The target is a YtzH-like protein from Bacillaceae, and the binder is a 63-residue minibinder.

Target sequence: MPISQKDQLTLLQDLLRNHHTDTCGSKSECEQIARLVQSLQNQETIHQDLLPLLNDVDQYSKNGIESSDLNEHISSSKDVLAQWVDTMNQLI

Starting design: SPREEAEKATIKILRTLMAAMVAVRRFLKKGPGGEDAEKARKTLKILDKAQVAFSDILAALLQ

Modelled complex:
């Protein structure tokens, strides 16, 4: 296993957890989330149960990048951010 | 390997930068005085730029 898949998932989880905790962030963070998701989606070894989560997180990050009010986008996603972090805790 | 060491170091730097950004955002939420708030906002911009730079380095290492 490339050492970086678990590390990529940990970084992704950190970014999502910070958005949940802070209810604010930056479009740069959304771009990094999107980049991590795309990298993880292309890995054949990714846990199958993570694929639906990664698809939803991809949409979240793209909506954030295109958002006219990023902090409202993050704030309104607070519950689903918590769910994603919890799901990732169970699987990574 | 030197590549694996660079990857691990880059990841540690990114996690440290993210922790620092959380700390600065938490400080700003406490409503500090104008000069302290301005320094914190400048600090947050620097941390964000650093996070972007090391994210780019990690992306290059993952190719």
């Amino acid at each position: 296993m490339p050492i970086s898949q678990k590390d990529q998932l940990t970084l992704l989880q950190d970014l999502l957890r910070n958005h949940h905790t802070d209810t604010c962030g930056s479009k740069s963070e959304c771009e990094q989330i999107a980049r991590l998701v795309q990298s993880l989606q292309n890995q054949e070894t990714i846990h199958q149960d993570l694929l639906p989560l990664l698809n939803d997180v991809d949409q979240y990050s793209k909506n954030g990048i295109e958002s006219s009010d990023l902090n409202e986008h993050i704030s309104s996603s607070k519950d689903v951010l918590a769910q994603w972090v919890d799901t990732m805790n169970q699987l990574i | 390997s030197p590549r694996e060491e660079a990857e691990k170091a880059t990841i540690k730097i990114l996690r440290t930068l993210m922790a620092a950004m959380v700390a600065v955002r938490r400080f700003l939420k406490k409503g500090p005085g104008g000069e302290d708030a301005e320094k914190a906002r400048k600090t947050l911009k620097i941390l964000d730029k650093a996070q972007v730079a090391f994210s780019d380095i990690l992306a290059a290492l993952l190719q």

Every structure and binding effect here is a computed estimate, presumably sensible but never measured.

The starting design lays two helices against a mostly helical site. On helix 1, binder I11, L14 and R15 gather around target L11, with R15 also forming a salt bridge to target D14. Binder M18 rests on target D14 and L15, and binder V22 on target N18. Farther along, binder R25 pairs with target D22 and E29, while binder K29 hydrogen-bonds to the backbone of target D22. On helix 2, binder D48 hydrogen-bonds to target S26 and S28, binder S55 to target Q32 and R35, and binder D56 forms a salt bridge with target R35.

All changes are in the binder. Each mutant is built from and compared with the best design so far, initially the starting design.

Problem: What does K29Y do to predicted affinity?

Solution: Predicted affinity decreases sharply. The lysine lies against target D22 and hydrogen-bonds to its backbone, whereas tyrosine finds no lasting contact. A flexible, positive side chain probably suits this acidic spot better than a stiff ring.

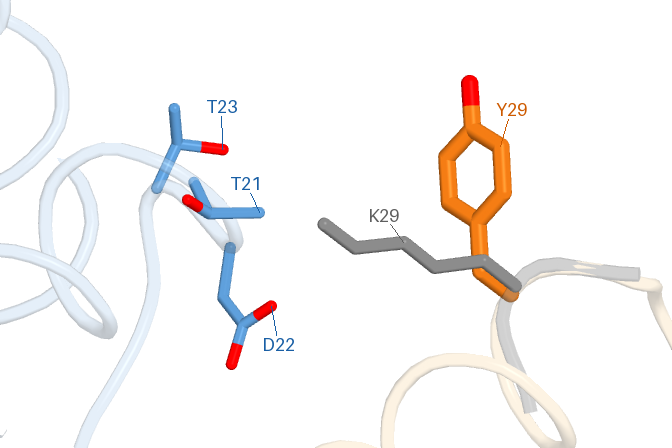
K29Y near target T21, D22 and T23, with the old side chain gray, the new one orange and target residues blue. Dashes in these pictures mark polar contacts in a single prediction; some don't hold up in repeat predictions, and the text doesn't count them.

Problem: How do D48T and D56Y fare together on helix 2?

Solution: The pair decreases predicted affinity. Threonine only grazes target S28, where aspartate bonds to both serines, and tyrosine gives up the salt bridge to target R35. Binder Q51 gains a hydrogen bond to target S28, but some helix 1 packing is lost. Either change could be responsible.

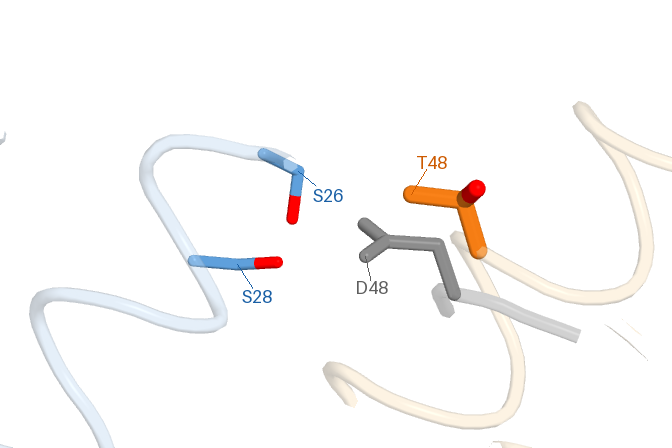
D48T beside target S26 and S28.

Problem: What follows from R25P in helix 1?

Solution: A large decrease in predicted affinity follows. Arginine bridges to target D22 and E29 and lies along the target loop at C24 and G25; with proline, the binder cannot be placed reliably. Losing the charge and reach probably matters, and proline may also distort the helix.

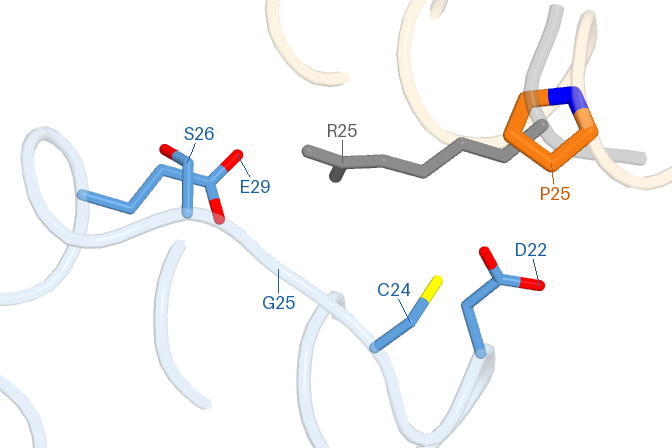
R25P with target D22, C24, G25, S26 and E29.

Problem: What happens with the larger side chains of L14F and S55L?

Solution: Predicted affinity decreases. Binder F14 keeps target L11 and also reaches target Q32. Binder L55 rests against target Q32 and R35 but lacks the hydrogen bonds that serine makes to them. Meanwhile, the salt bridge to target D22 passes from binder R25 to R26. Added packing may not repay the lost polar bonds, though neither change is isolated.

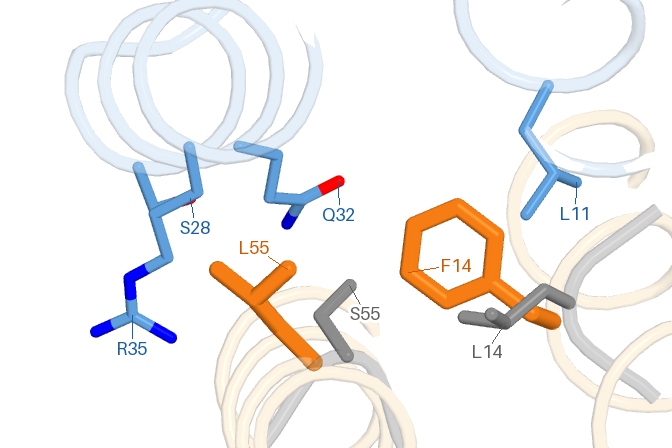
S55L and L14F among target L11, S28, Q32 and R35.

Problem: Does L14I on its own make a difference?

Solution: Predicted affinity stays about the same. Leucine sits against target L11, while isoleucine only brushes it, so snug packing here seems dispensable. The change is not kept.

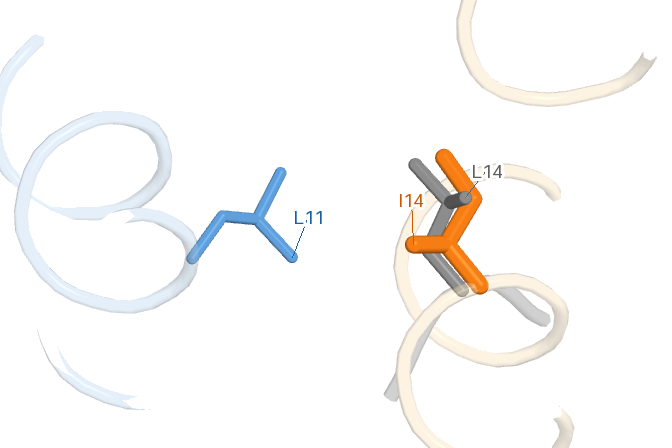
L14I next to target L11.

Problem: What is the effect of D48N, which turns an acid into an amide?

Solution: It decreases predicted affinity. The hydrogen bonds to target S26 and S28 fade to glancing contacts. In this design, a charged carboxylate may be the better partner for the two serines.

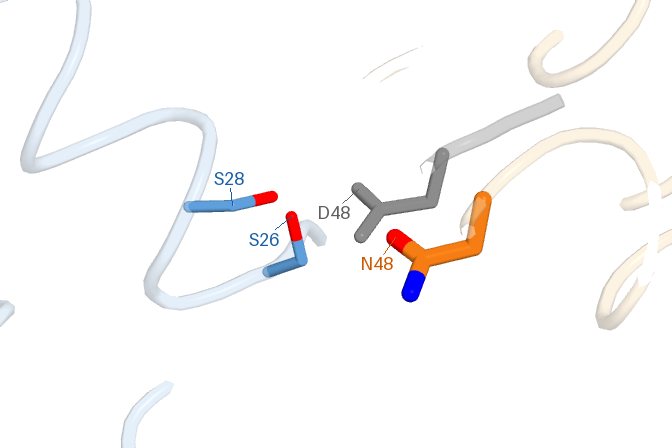
D48N beside target S26 and S28.

Problem: How does a mutant with both L14I and R25G compare?

Solution: Its predicted affinity decreases steeply. No dependable binding arrangement emerges, leaving unknown what becomes of the packing on target L11 and removing the arginine that pairs with target D22 and E29. Since L14I alone is neutral, R25G is the likelier cause, in line with R25P.

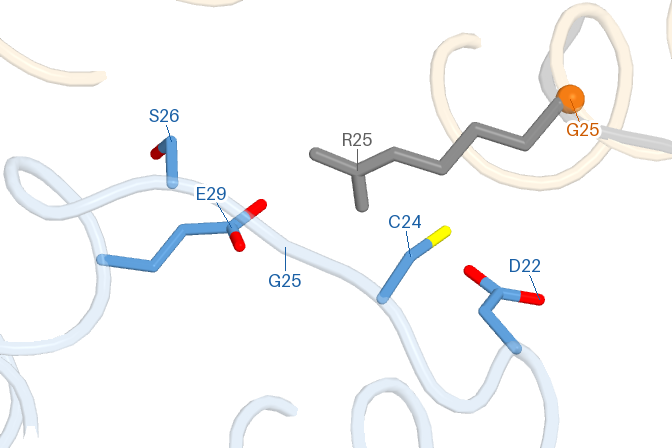
R25G laid onto the earlier design's pose, with target D22, C24, G25, S26 and E29.

Problem: Where does I11K take predicted affinity?

Solution: Predicted affinity decreases greatly. Isoleucine nestles against target D7 and L11, but the lysine mutant has no clear placement on the target. Although target D7 offers an opposite charge, the cost of partly burying lysine beside a leucine plausibly outweighs that attraction.

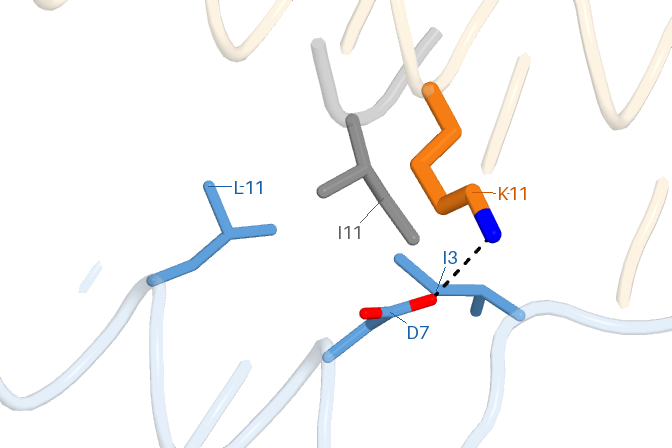
I11K near target I3, D7 and L11.

Problem: What comes of L58N, near the end of helix 2?

Solution: The result is a decrease in predicted affinity. Leucine only skims target L11 and asparagine only skims target I3, so local contacts explain little. Distant binder R25 loses its hold on target D22, suggesting that the polar replacement shifts how the binder sits.

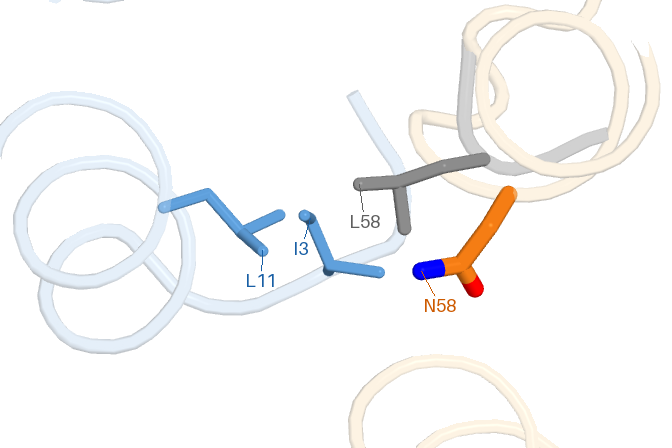
L58N with target I3 and L11.

Problem: How does D48N fare when combined with D56H?

Solution: Together they decrease predicted affinity sharply. Here binder N48 retains the hydrogen bonds to target S26 and S28, while histidine trades the salt bridge to target R35 for a faint contact. The decrease exceeds that of D48N alone, which points to a real contribution from the acid at binder position 56.

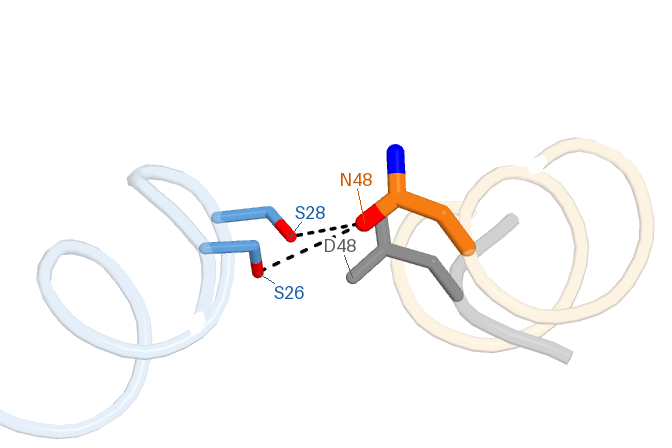
D48N with target S26 and S28.

Problem: What does I46K do in helix 2?

Solution: It leaves predicted affinity essentially unchanged. Neither side chain stays in contact with the target, which probably explains why the new charge is tolerated. The starting design remains the best design so far.

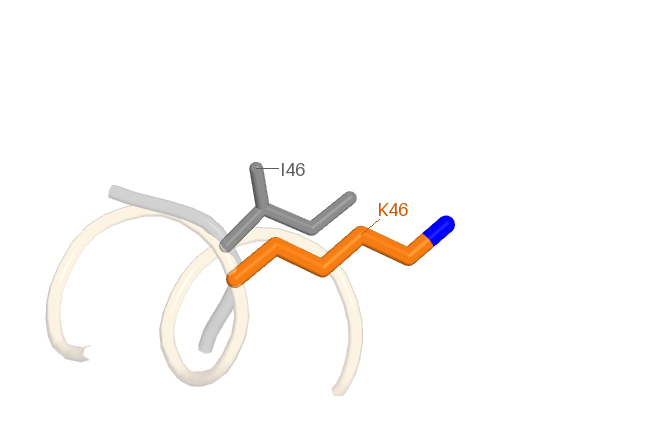
I46K, with no target residue close enough to draw.

Problem: What happens with the smaller side chains of I11V and S55G?

Solution: Predicted affinity increases. Valine preserves the packing against target D7 and L11. Glycine gives up the contacts with target Q32 but keeps the backbone hydrogen bond to target R35. No new contact explains the gain, though less bulk might let the helices settle closer. Both changes are carried forward into the best design so far.

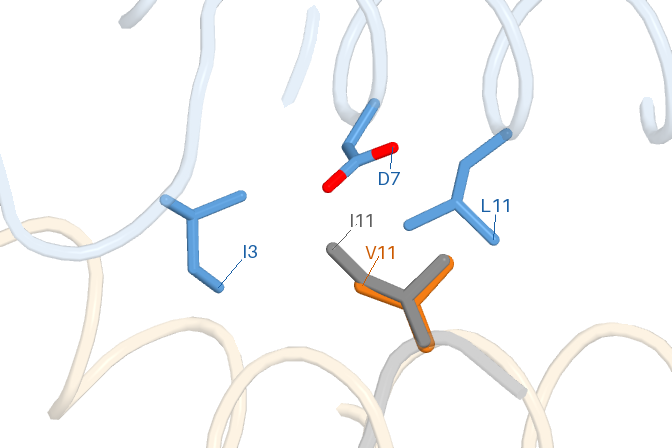
I11V near target I3, D7 and L11.

Problem: How does V11I, restoring isoleucine, perform alongside A59N?

Solution: Predicted affinity hardly moves. Isoleucine adds target I3 to its contacts with target D7 and L11, and asparagine lies against target R35 as alanine does. Binder R15 loses touch with target T10. This hints that S55G drives the preceding gain, though A59N clouds the comparison. Neither V11I nor A59N is kept.

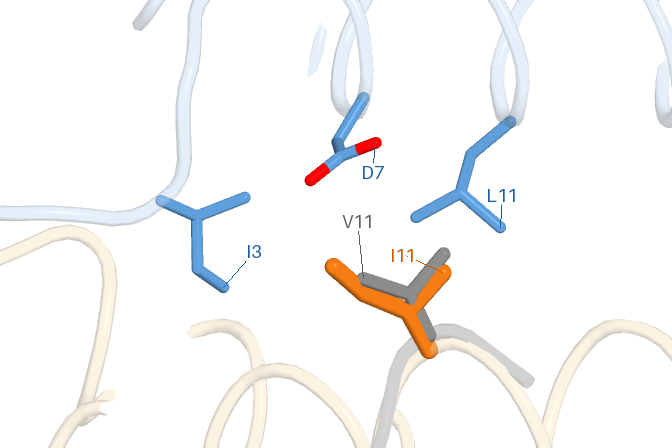
V11I near target I3, D7 and L11.

Problem: What is the outcome of E7I, early in helix 1?

Solution: This change increases predicted affinity and joins the best design so far. Glutamate lies against target P2 and I3, whereas isoleucine meets target S4. Binder M18 picks up target L11, while binder V11, L58 and A59 lose packing against target L11, I3 and R35, respectively. A nonpolar side chain may suit these surroundings better than an acid near target D7.

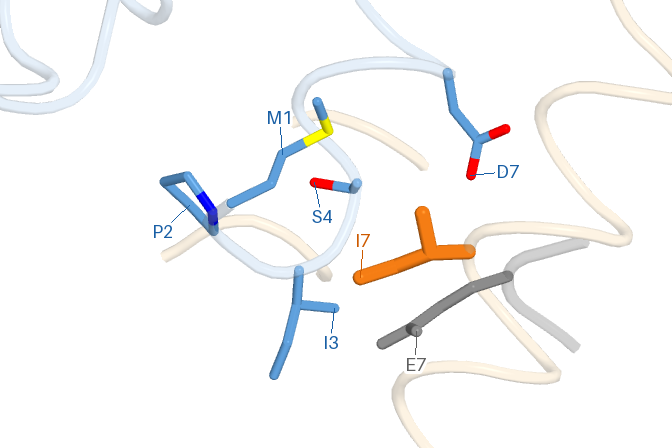
E7I with target M1, P2, I3, S4 and D7.

Problem: How does the design respond to T16P, in the middle of helix 1?

Solution: Predicted affinity holds roughly level. Neither residue has a lasting target contact. Binder E4 gains contacts with target P2 and S4, while binder R25 and D48 lose theirs with the target loop from C24 to S26. Proline usually strains a helix, but here the gains and losses may cancel. The change is not adopted.

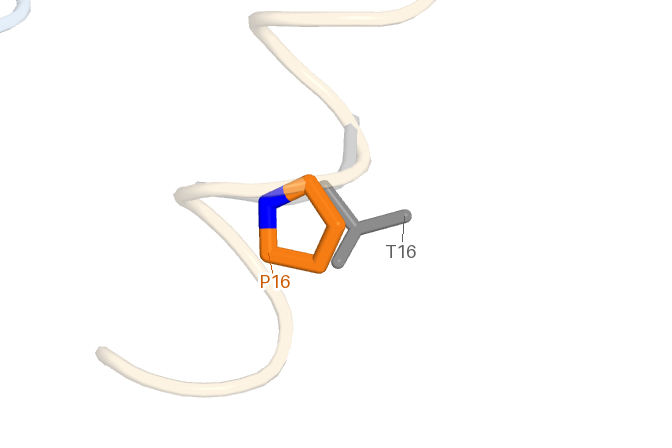
T16P, with no target residue near enough to show.

Problem: What do two glutamines, M21Q and D56Q, bring?

Solution: They bring a decrease in predicted affinity. Binder position 21 hardly reaches target E29 either way, but binder Q56 loses the salt bridge to target R35. The hydrogen bonds from binder D48 and G55 disappear too. Loss of the acid is a plausible cause, although M21Q may contribute.

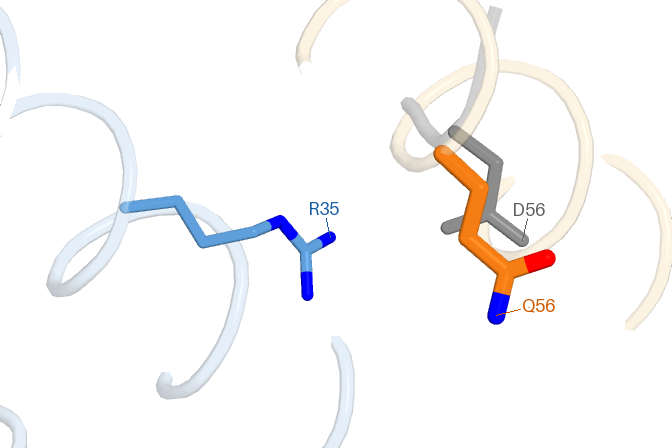
D56Q beside target R35.

Problem: Does trimming a side chain with V11A matter?

Solution: There is no appreciable change in predicted affinity. Alanine contacts target D7 and L11, where valine now contacts only the former. Binder R15 gains target L11 as binder M18 lets go of target L11 and D14. Position 11 seems to accept nonpolar residues of several sizes, and valine stays.

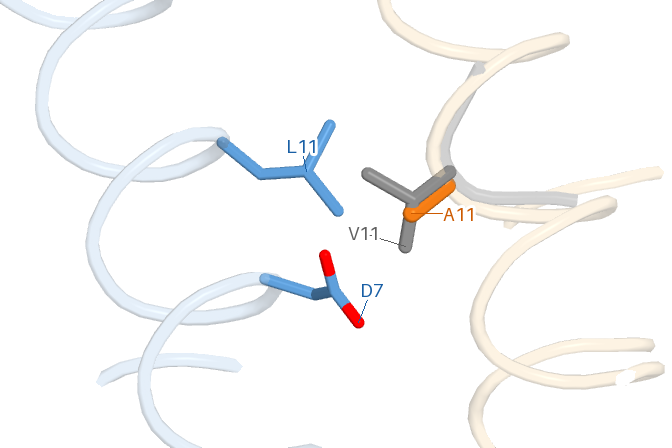
V11A near target D7 and L11.

Problem: What results from an aromatic ring on each helix, M18F and Q51F?

Solution: Predicted affinity increases, and both changes are kept. Binder F18 retains target D14 and L15, leaves target L11 and adds target N18 and E29. Binder F51 lies against target S28, E29 and Q32, which glutamine only grazes. Elsewhere, binder R15 gains target L11, while binder R25 loses target C24 and binder D48 loses target S26. The rings probably fill the interface more fully, but their shares cannot be separated.

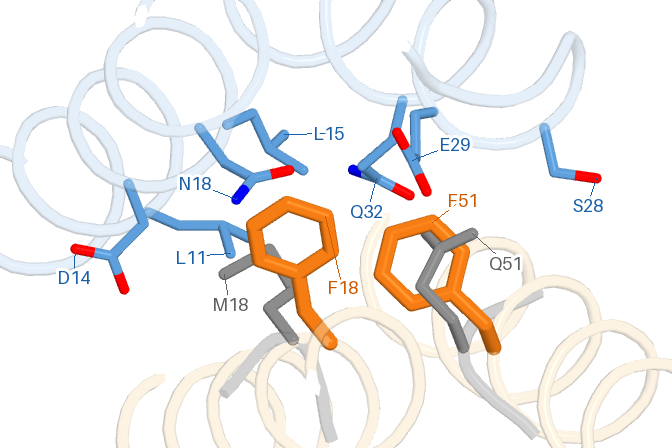
M18F and Q51F among target L11, D14, L15, N18, S28, E29 and Q32.

Problem: What does D48N do with both phenylalanines present?

Solution: Predicted affinity is about the same, and aspartate stays. Either residue hydrogen-bonds to target S28. With the bond to target S26 already gone, the carboxylate may offer less advantage than it does in the starting design.

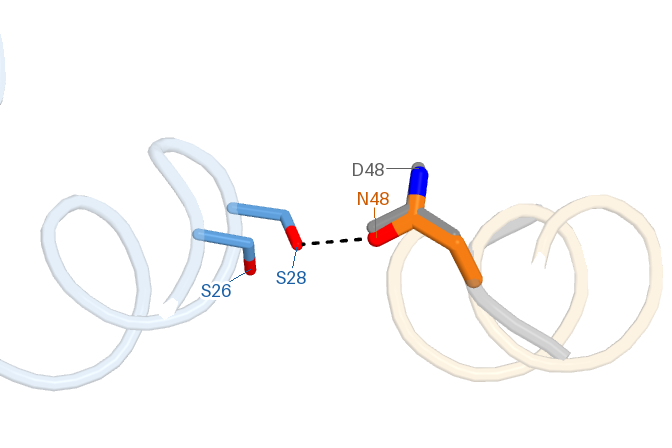
D48N next to target S26 and S28.

The best design overall carries E7I, I11V, M18F, Q51F and S55G. Its predicted affinity is far higher than that of the starting design, and its interface is modelled with confidence.

Final design: SPREEAIKATVKILRTLFAAMVAVRRFLKKGPGGEDAEKARKTLKILDKAFVAFGDILAALLQ

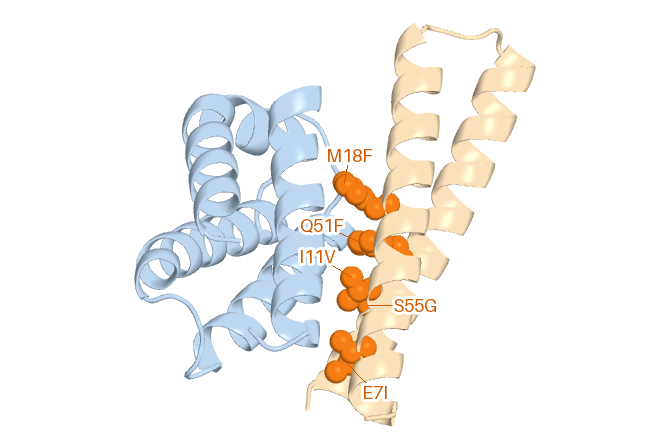
The whole final complex, with the target pale blue, the binder pale orange and side chains that differ from the start as orange spheres.

Against this target, the predictions favor nonpolar packing flanked by matched charges. At binder position 7 they prefer isoleucine to glutamate, and at 11 and 14 they accept aliphatic side chains facing target D7 and L11. They favor phenylalanines at binder 18 and 51, tested as a pair, covering target L15, N18, E29 and Q32. Glycine at binder 55 appears to suit the approach to target R35, though it is never tested alone.

For polar contacts, the predictions favor binder R25 and K29 toward the acidic region of target D22 and E29, an acid at binder 56 opposite target R35, and a hydrogen-bonding residue at binder 48, where aspartate is the safer choice. In the final model, binder R15 and R26 also pair with target D14 and D22, respectively, though neither is varied. The predictions argue against lysine at binder 11, asparagine at 58, tyrosine at 29, and removing the charge at 25 or 56.